# Substitutions in a nanobody against immunity protein Imm1

Target, immunity protein Imm1: MVATDSDRTVENPSRTQLHDILADMSFNAPFVIVDRLGGPEPGDYYIQVHLDEDVDPADGHSYIIEFRDGGPDAHFRATTSDDAPWDSVCSPAFDTVVKVVQDWAFQREGWRTALPWEQVRFDS

Starting nanobody, numbered sequentially along the chain: EVQLVESGGGVVQPGGSLRLSCAASGFTSGDLYMSWVRQAPGKGPEWVSSINLYVGATLYADSVKGRFTISRDNSKNTLYLQMNSLRPEDTALYYCARDREAGSWDPSDYSSQGTLVTVSS

Co-folded model of the target and the binder:
Amino acid sequence: MVATDSDRTVENPSRTQLHDILADMSFNAPFVIVDRLGGPEPGDYYIQVHLDEDVDPADGHSYIIEFRDGGPDAHFRATTSDDAPWDSVCSPAFDTVVKVVQDWAFQREGWRTALPWEQVRFDS
Amino acid sequence: EVQLVESGGGVVQPGGSLRLSCAASGFTSGDLYMSWVRQAPGKGPEWVSSINLYVGATLYADSVKGRFTISRDNSKNTLYLQMNSLRPEDTALYYCARDREAGSWDPSDYSSQGTLVTVSS
């Protein structure tokens, strides 16, 4: 399992290392991607978090989360946000994102219902 | 300073094949995907396919699934679109783009001229 941001790669990250790489996101490093490296095709199982750059940091926290569950027909997206300032010690949206990523990475229950996941669909 | 240069377009008969290339340089830290987008004469832009730059996950519009294949050569920073079983409705200007989200695109993100594909008998 590999966690990657714009600057670094962490092999087999712990729960604490997942928290720390997510906490380090900024507009200069606006994403984290976690790849389980499993499955018959590249990228069959991953989760990614991106800062929602359309939201002013002074107005709160907003995240765009995507995961793939075995192939292109199982690709999902959710957004979660709150109005906590970036310098706040308490962000419910950030806490939710960390828990979702940690539970996904270590295959624990609850992450599938923790966010309003929608399947990504494409018009033809 | 991202620069994208498309090539490989041309005139082909229905049922034929073409391979498009996009030479890319100067990626930004926020870009997670590269995409192919097409614009037919007199129509709005249409997303075709995307590939995740980190995990290699691919996505396709329903209209091209099974006929088109997106790929990337990491050693050359080159994006490819293999187009098989081409149809007249695939006639369009094709250009590549970088994206934050799969299947999303913004016309202001494109600075290239694209490569023209014409499918006619």

None of these binders was made or tested, and all structures and binding effects are predictions.

## Step 1: E101L

Problem: Compared with the starting design, does E101L improve predicted binding?

Solution: Yes, predicted binding improves, and this variant becomes the current lead. The starting nanobody cannot be placed reliably on the target, so Glu101 has no contacts to compare. Leu101 rests against the target's strand residues Ile64 and Arg77. An uncharged side chain probably suits this spot better than a carboxylate, which would lie near nonpolar Ile64 and the target's acidic Glu66.

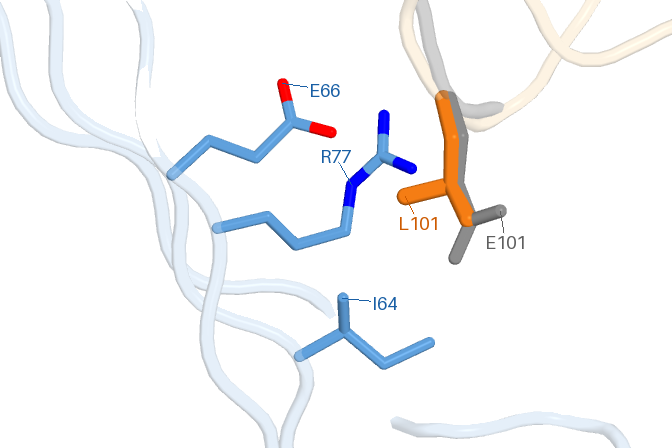
E101L is shown with the old side chain in gray, the new one in orange, and target residues Ile64, Glu66 and Arg77 in blue. Here and below, any dashes link polar atoms that lie close in one sampled model; only those that persist from model to model count as bonds in the text.

## Step 2: L32E

Problem: Does L32E strengthen modelled binding?

Solution: No, modelled binding gets weaker, so Leu32 stays. The leucine lies against the target's Phe31, Ile33 and His50. Glutamate keeps those neighbours and adds hydrogen bonds to target Gln48 and His50. The cost of burying a charge beside nonpolar residues may outweigh the new bonds.

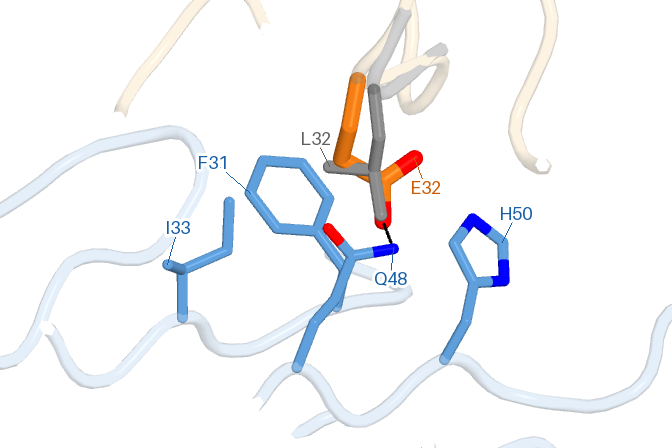
L32E is shown with target residues Phe31, Ile33, Gln48 and His50.

## Step 3: Y33H

Problem: Does the Y33H variant lose or gain predicted affinity relative to the current lead?

Solution: It loses predicted affinity and is dropped. The binder's Tyr33 hydrogen-bonds to Tyr46, Gln48 and Glu66 on the target's strands, whereas histidine only grazes Tyr46 and Gln48. The shorter side chain apparently cannot reach this polar cluster, and a new contact between binder Leu59 and target Pro72 does not compensate.

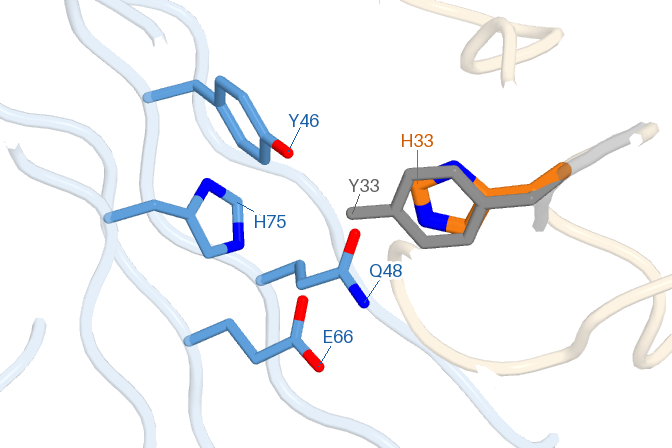
Y33H is shown with target residues Tyr46, Gln48, Glu66 and His75.

## Step 4: G103I

Problem: How does G103I rate as a modification to binding?

Solution: It is predicted to be neutral, and Gly103 remains. Glycine just brushes the target's Phe122, while isoleucine settles against both Val120 and Phe122. Next door, however, binder Ala102 loses its own contact with Phe122, and its backbone trades a hydrogen bond to target Arg77 for one to Glu66. The gains and losses may cancel.

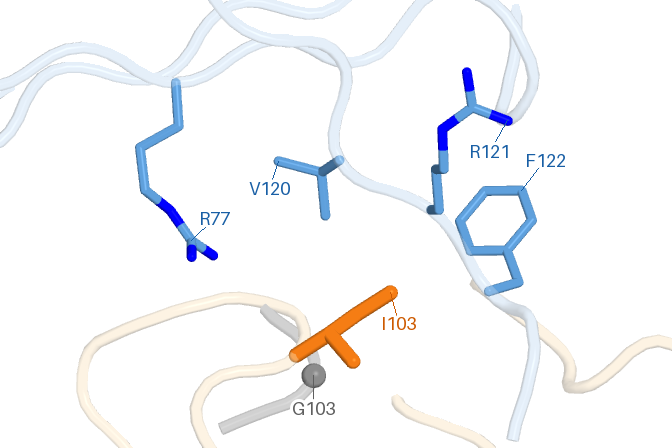
G103I is shown with target residues Arg77, Val120 and Phe122.

## Step 5: S29I

Problem: Would S29I make a stronger or weaker binder?

Solution: Neither, as computed binding is comparable to before. Ser29 hydrogen-bonds to the backbone of target Asn28, and isoleucine replaces that bond with packing against target Asn28 and Pro30. This looks like an even exchange, and serine is retained.

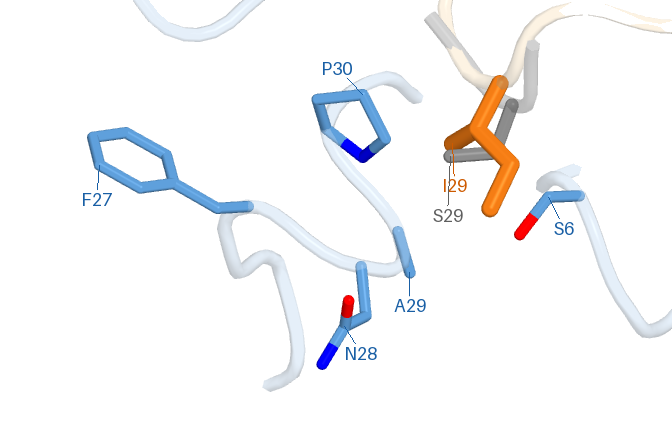
S29I is shown with the target's stretch from Phe27 to Pro30.

## Step 6: S29T

Problem: Compared with the current lead, does the S29T version have improved binding?

Solution: No, predicted binding is on a par, so Ser29 stays again. Despite having a hydroxyl, threonine also gives up serine's hydrogen bond and leans on the target's Asn28 and Pro30. Elsewhere, binder Asp62 is no longer close to the like charge of target Asp123, with no evident benefit.

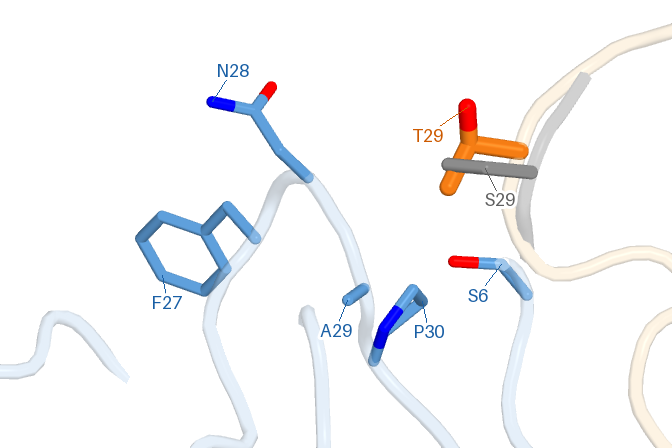
S29T is shown with target residues Ser6, Asn28 and Pro30.

## Step 7: R100Y

Problem: Does R100Y strengthen binding to the target?

Solution: No, modelled binding stays about the same, and Arg100 is kept. Arginine lies against target His50 and forms salt bridges with Glu53 and Asp54. Tyrosine gives up the charge pairing but contacts the target's His50, Glu53 and Ile64. Ring packing plausibly makes up for the salt bridges, which often contribute little when exposed to water.

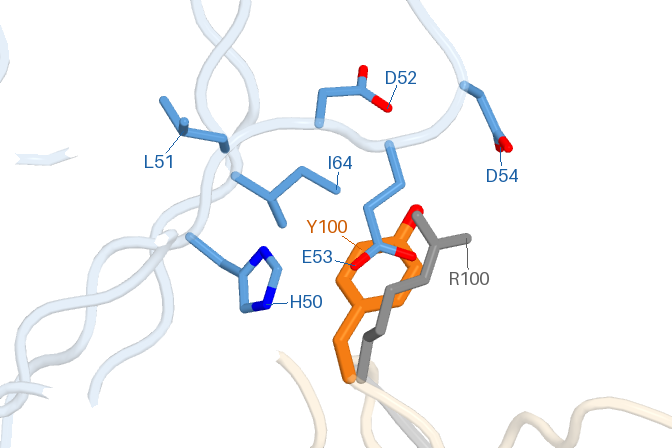
R100Y is shown with target residues His50, Glu53, Asp54 and Ile64.

## Step 8: L101Y

Problem: Does the L101Y variant lose or gain affinity?

Solution: Neither a gain nor a loss is predicted, so Leu101 remains. Leucine touches the target's Ile64 and Arg77, and tyrosine keeps only Ile64. This suggests that covering Ile64 with an uncharged side chain matters more than the exact shape.

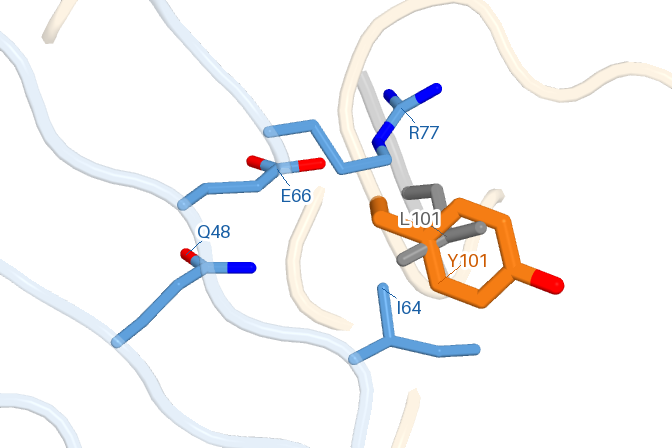
L101Y is shown with target residues Gln48, Ile64, Glu66 and Arg77.

## Step 9: V55N

Problem: How would you rate the effect of V55N on binding?

Solution: It is most likely harmful, according to the prediction, and Val55 stays. Valine fits against the target's Asp35, Gly43 and Tyr46, with a backbone-to-backbone hydrogen bond to Gly43. Asparagine still touches Gly43 and Tyr46 and hydrogen-bonds to Asp35, but the backbone link disappears, as does the contact of binder Ala57 with target Arg68. The polar side chain seems to unseat this binder loop.

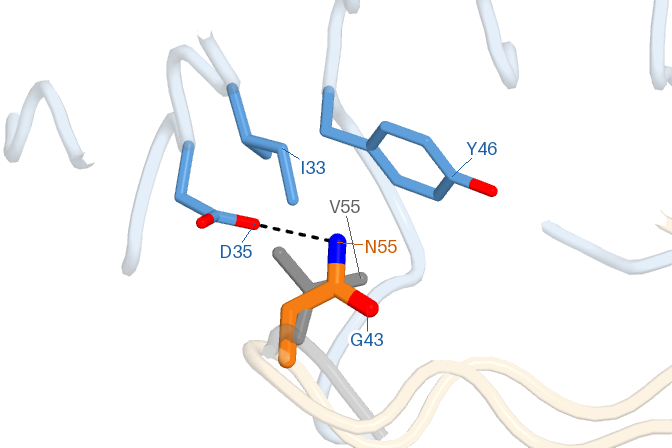
V55N is shown with target residues Asp35, Gly43 and Tyr46.

## Step 10: L101V

Problem: If L101V were made, would the binder be stronger or weaker?

Solution: Neither, since expected binding is comparable, and Leu101 is retained. Valine keeps leucine's contacts with target Ile64 and Arg77 and adds Glu66. The backbone of binder Ala102 gains a hydrogen bond to that glutamate, while binder Leu32 parts from target Ile33. Position 101 appears to accept uncharged side chains of quite different sizes.

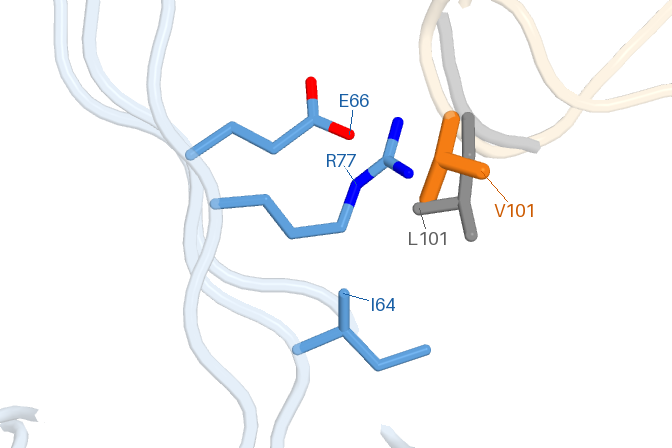
L101V is shown with target residues Ile64, Glu66 and Arg77.

## Step 11: T58Q

Problem: Does the T58Q version bind better than the current lead?

Solution: No, computed binding is on a par, and Thr58 stays. Both threonine and glutamine hydrogen-bond to target Arg68 through the backbone, which probably explains why the side chain makes so little difference.

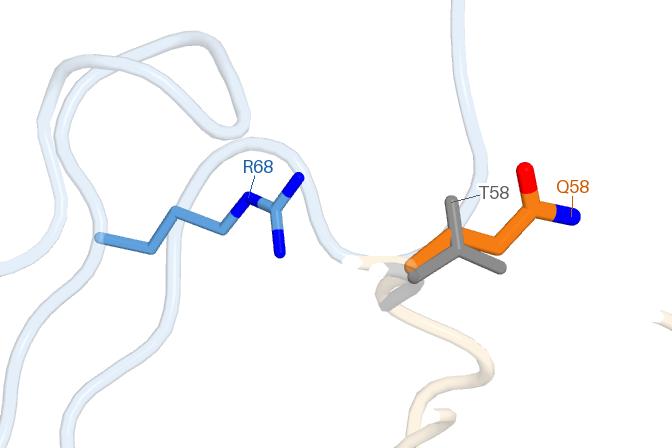
T58Q is shown with target residue Arg68.

## Step 12: L32V

Problem: Does L32V strengthen binding?

Solution: No, predicted binding stays about the same, so Leu32 is kept. Valine holds on to target Phe31 but exchanges Ile33 and His50 for Gln48. New backbone hydrogen bonds join binder Arg100 to target Gln48 and binder Ala102 to target Glu66, and Ala102 also meets target His75. These adjustments may offset the shorter reach of a side chain that, unlike glutamate, is still nonpolar.

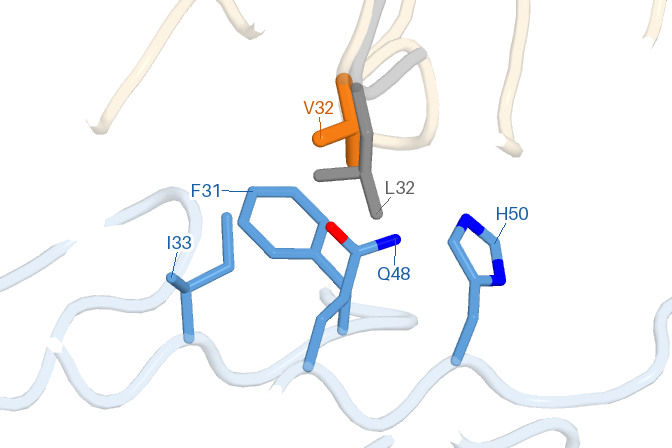
L32V is shown with target residues Phe31, Ile33, Gln48 and His50.

## Step 13: R100K

Problem: Relative to the current lead, does R100K lose or gain affinity?

Solution: Modelled affinity neither rises nor falls appreciably, and Arg100 remains. Lysine preserves arginine's contact with target His50 and its salt bridge to Glu53, but not the one to Asp54. As with tyrosine, the bridge to Asp54 looks dispensable.

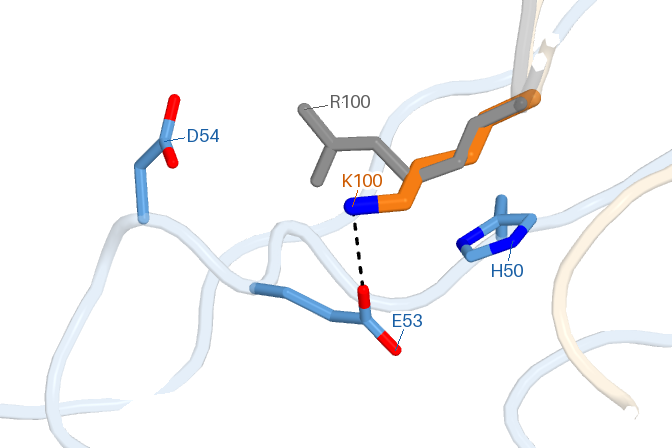
R100K is shown with target residues His50, Glu53 and Asp54.

## Step 14: N52H

Problem: How does N52H rate as a change to binding?

Solution: It is predicted to be beneficial, and it joins E101L in the current lead. Asn52 hydrogen-bonds to target Gln48. Histidine keeps that bond and lays its ring against the target's Ile33 and Tyr46, so added packing with no polar sacrifice is the likely reason. Elsewhere, binder Ala102 gains target His75, binder Leu59 shifts from target Arg68 to Pro72, and binder Leu32 loses target Ile33.

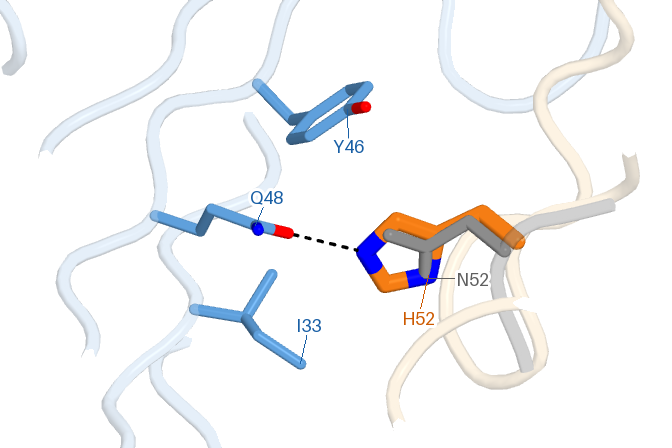
N52H is shown with target residues Ile33, Tyr46 and Gln48.

## Step 15: G30D

Problem: Would you call the G30D variant a stronger or weaker binder?

Solution: Neither, because predicted binding is much as before, and Gly30 stays. Glycine and aspartate make the same backbone hydrogen bond to target His50, and the added carboxylate appears to find no partner.

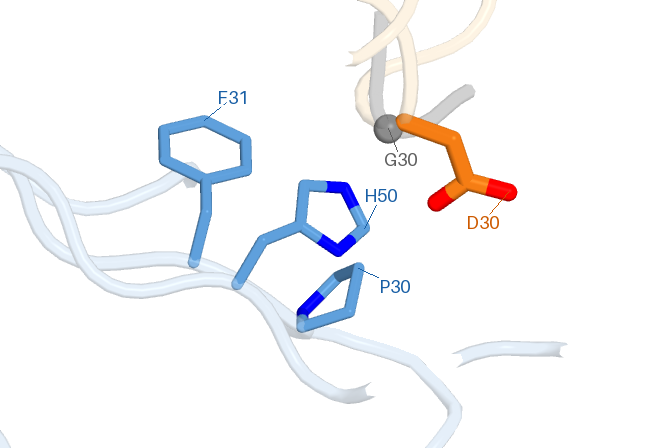
G30D is shown with target residues Pro30, Phe31 and His50.

## Step 16: H52V

Problem: Compared with the current lead, does H52V improve binding?

Solution: No, computed binding declines, so His52 is retained. Valine still touches target Tyr46 but loses histidine's contact with Ile33 and cannot hydrogen-bond to Gln48. Binder Leu101 also comes away from target Arg77. The site seems to reward reach and a polar atom, and valine offers neither.

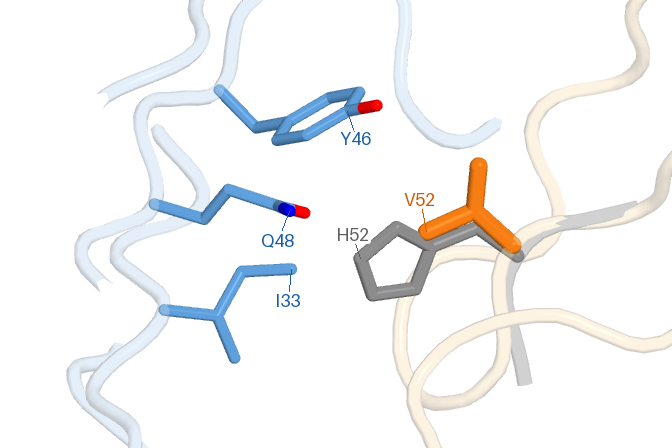
H52V is shown with target residues Ile33, Tyr46 and Gln48.

## Step 17: A57I

Problem: Does A57I strengthen the hold on the target?

Solution: No, predicted binding weakens, and Ala57 stays. Alanine nestles among the target's Gly43, Tyr46 and Arg68, whereas isoleucine touches only Arg68. The backbone hydrogen bonds from binder Val55 to target Gly43 and from binder Thr58 to target Arg68 are lost, along with binder Leu59's contact with target Pro72. The extra bulk probably pries the loop away.

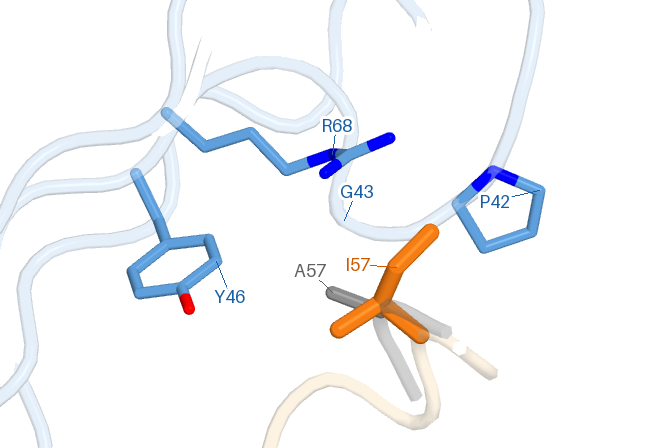
A57I is shown with target residues Pro42, Gly43, Tyr46 and Arg68.

## Step 18: L59Q

Problem: Does the L59Q variant lose or gain affinity relative to the current lead?

Solution: It gains predicted affinity by a large margin and is adopted. Leu59 sits against the target's Pro72 and Phe122. Glutamine gives up Pro72, keeps Phe122 and adds a hydrogen bond to target Arg68, which the backbone of binder Thr58 also holds. Securing that arginine plausibly explains the gain, even though a salt bridge between binder Lys65 and target Asp73 is lost.

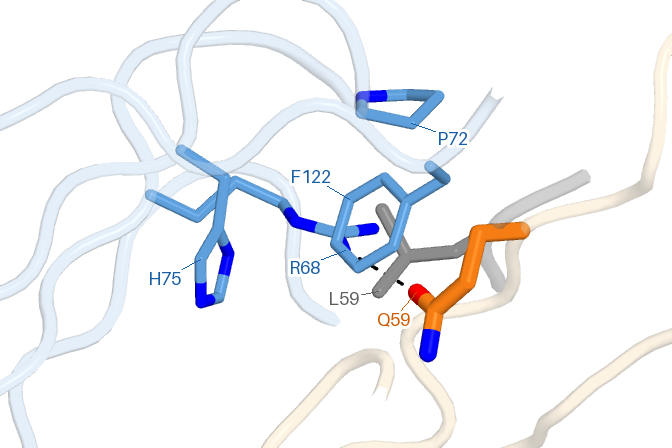
L59Q is shown with target residues Arg68, Pro72, His75 and Phe122.

## E101L, N52H and L59Q together

The best design overall carries these three substitutions and is predicted to bind far better than the start, with a confidently modelled interface.

Final sequence: EVQLVESGGGVVQPGGSLRLSCAASGFTSGDLYMSWVRQAPGKGPEWVSSIHLYVGATQYADSVKGRFTISRDNSKNTLYLQMNSLRPEDTALYYCARDRLAGSWDPSDYSSQGTLVTVSS

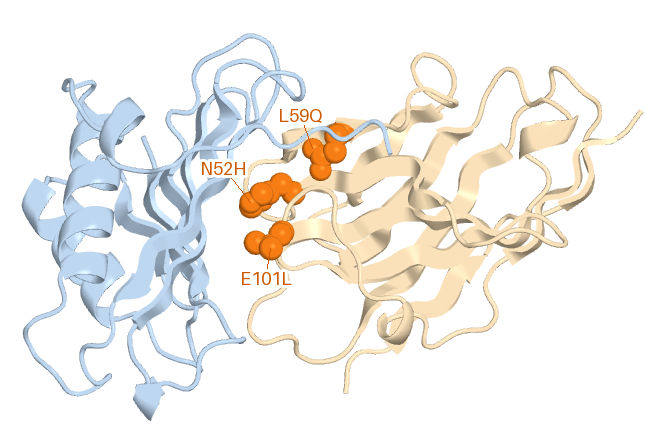
The whole complex is shown with the target in pale blue, the binder in pale orange, and the side chains from E101L, N52H and L59Q as orange spheres.

## What Imm1 wants from a binder

The predictions favor side chains that pack and hydrogen-bond at once at binder positions 52 and 59. His52 covers the target's Ile33 and Tyr46 while bonding to Gln48, and Gln59 touches the target's Phe122 while bonding to Arg68. At binder position 101 they favor an uncharged residue against target Ile64, with leucine, valine and tyrosine about equal.

Around these, the preferred binder has a nonpolar residue at 32, a tyrosine at 33 that reaches target Tyr46, valine at 55 and a small residue at 57, which seems to preserve the backbone bonds to target Gly43 and Arg68. Binder positions 29, 30, 58, 100 and 103 tolerate the substitutions tried without benefiting from them.

The predictions argue against glutamate at binder positions 32 and 101, histidine at 33, valine at 52, asparagine at 55 and a bulky isoleucine at 57. A new hydrogen bond does not appear to be worth a buried charge or a lost backbone link.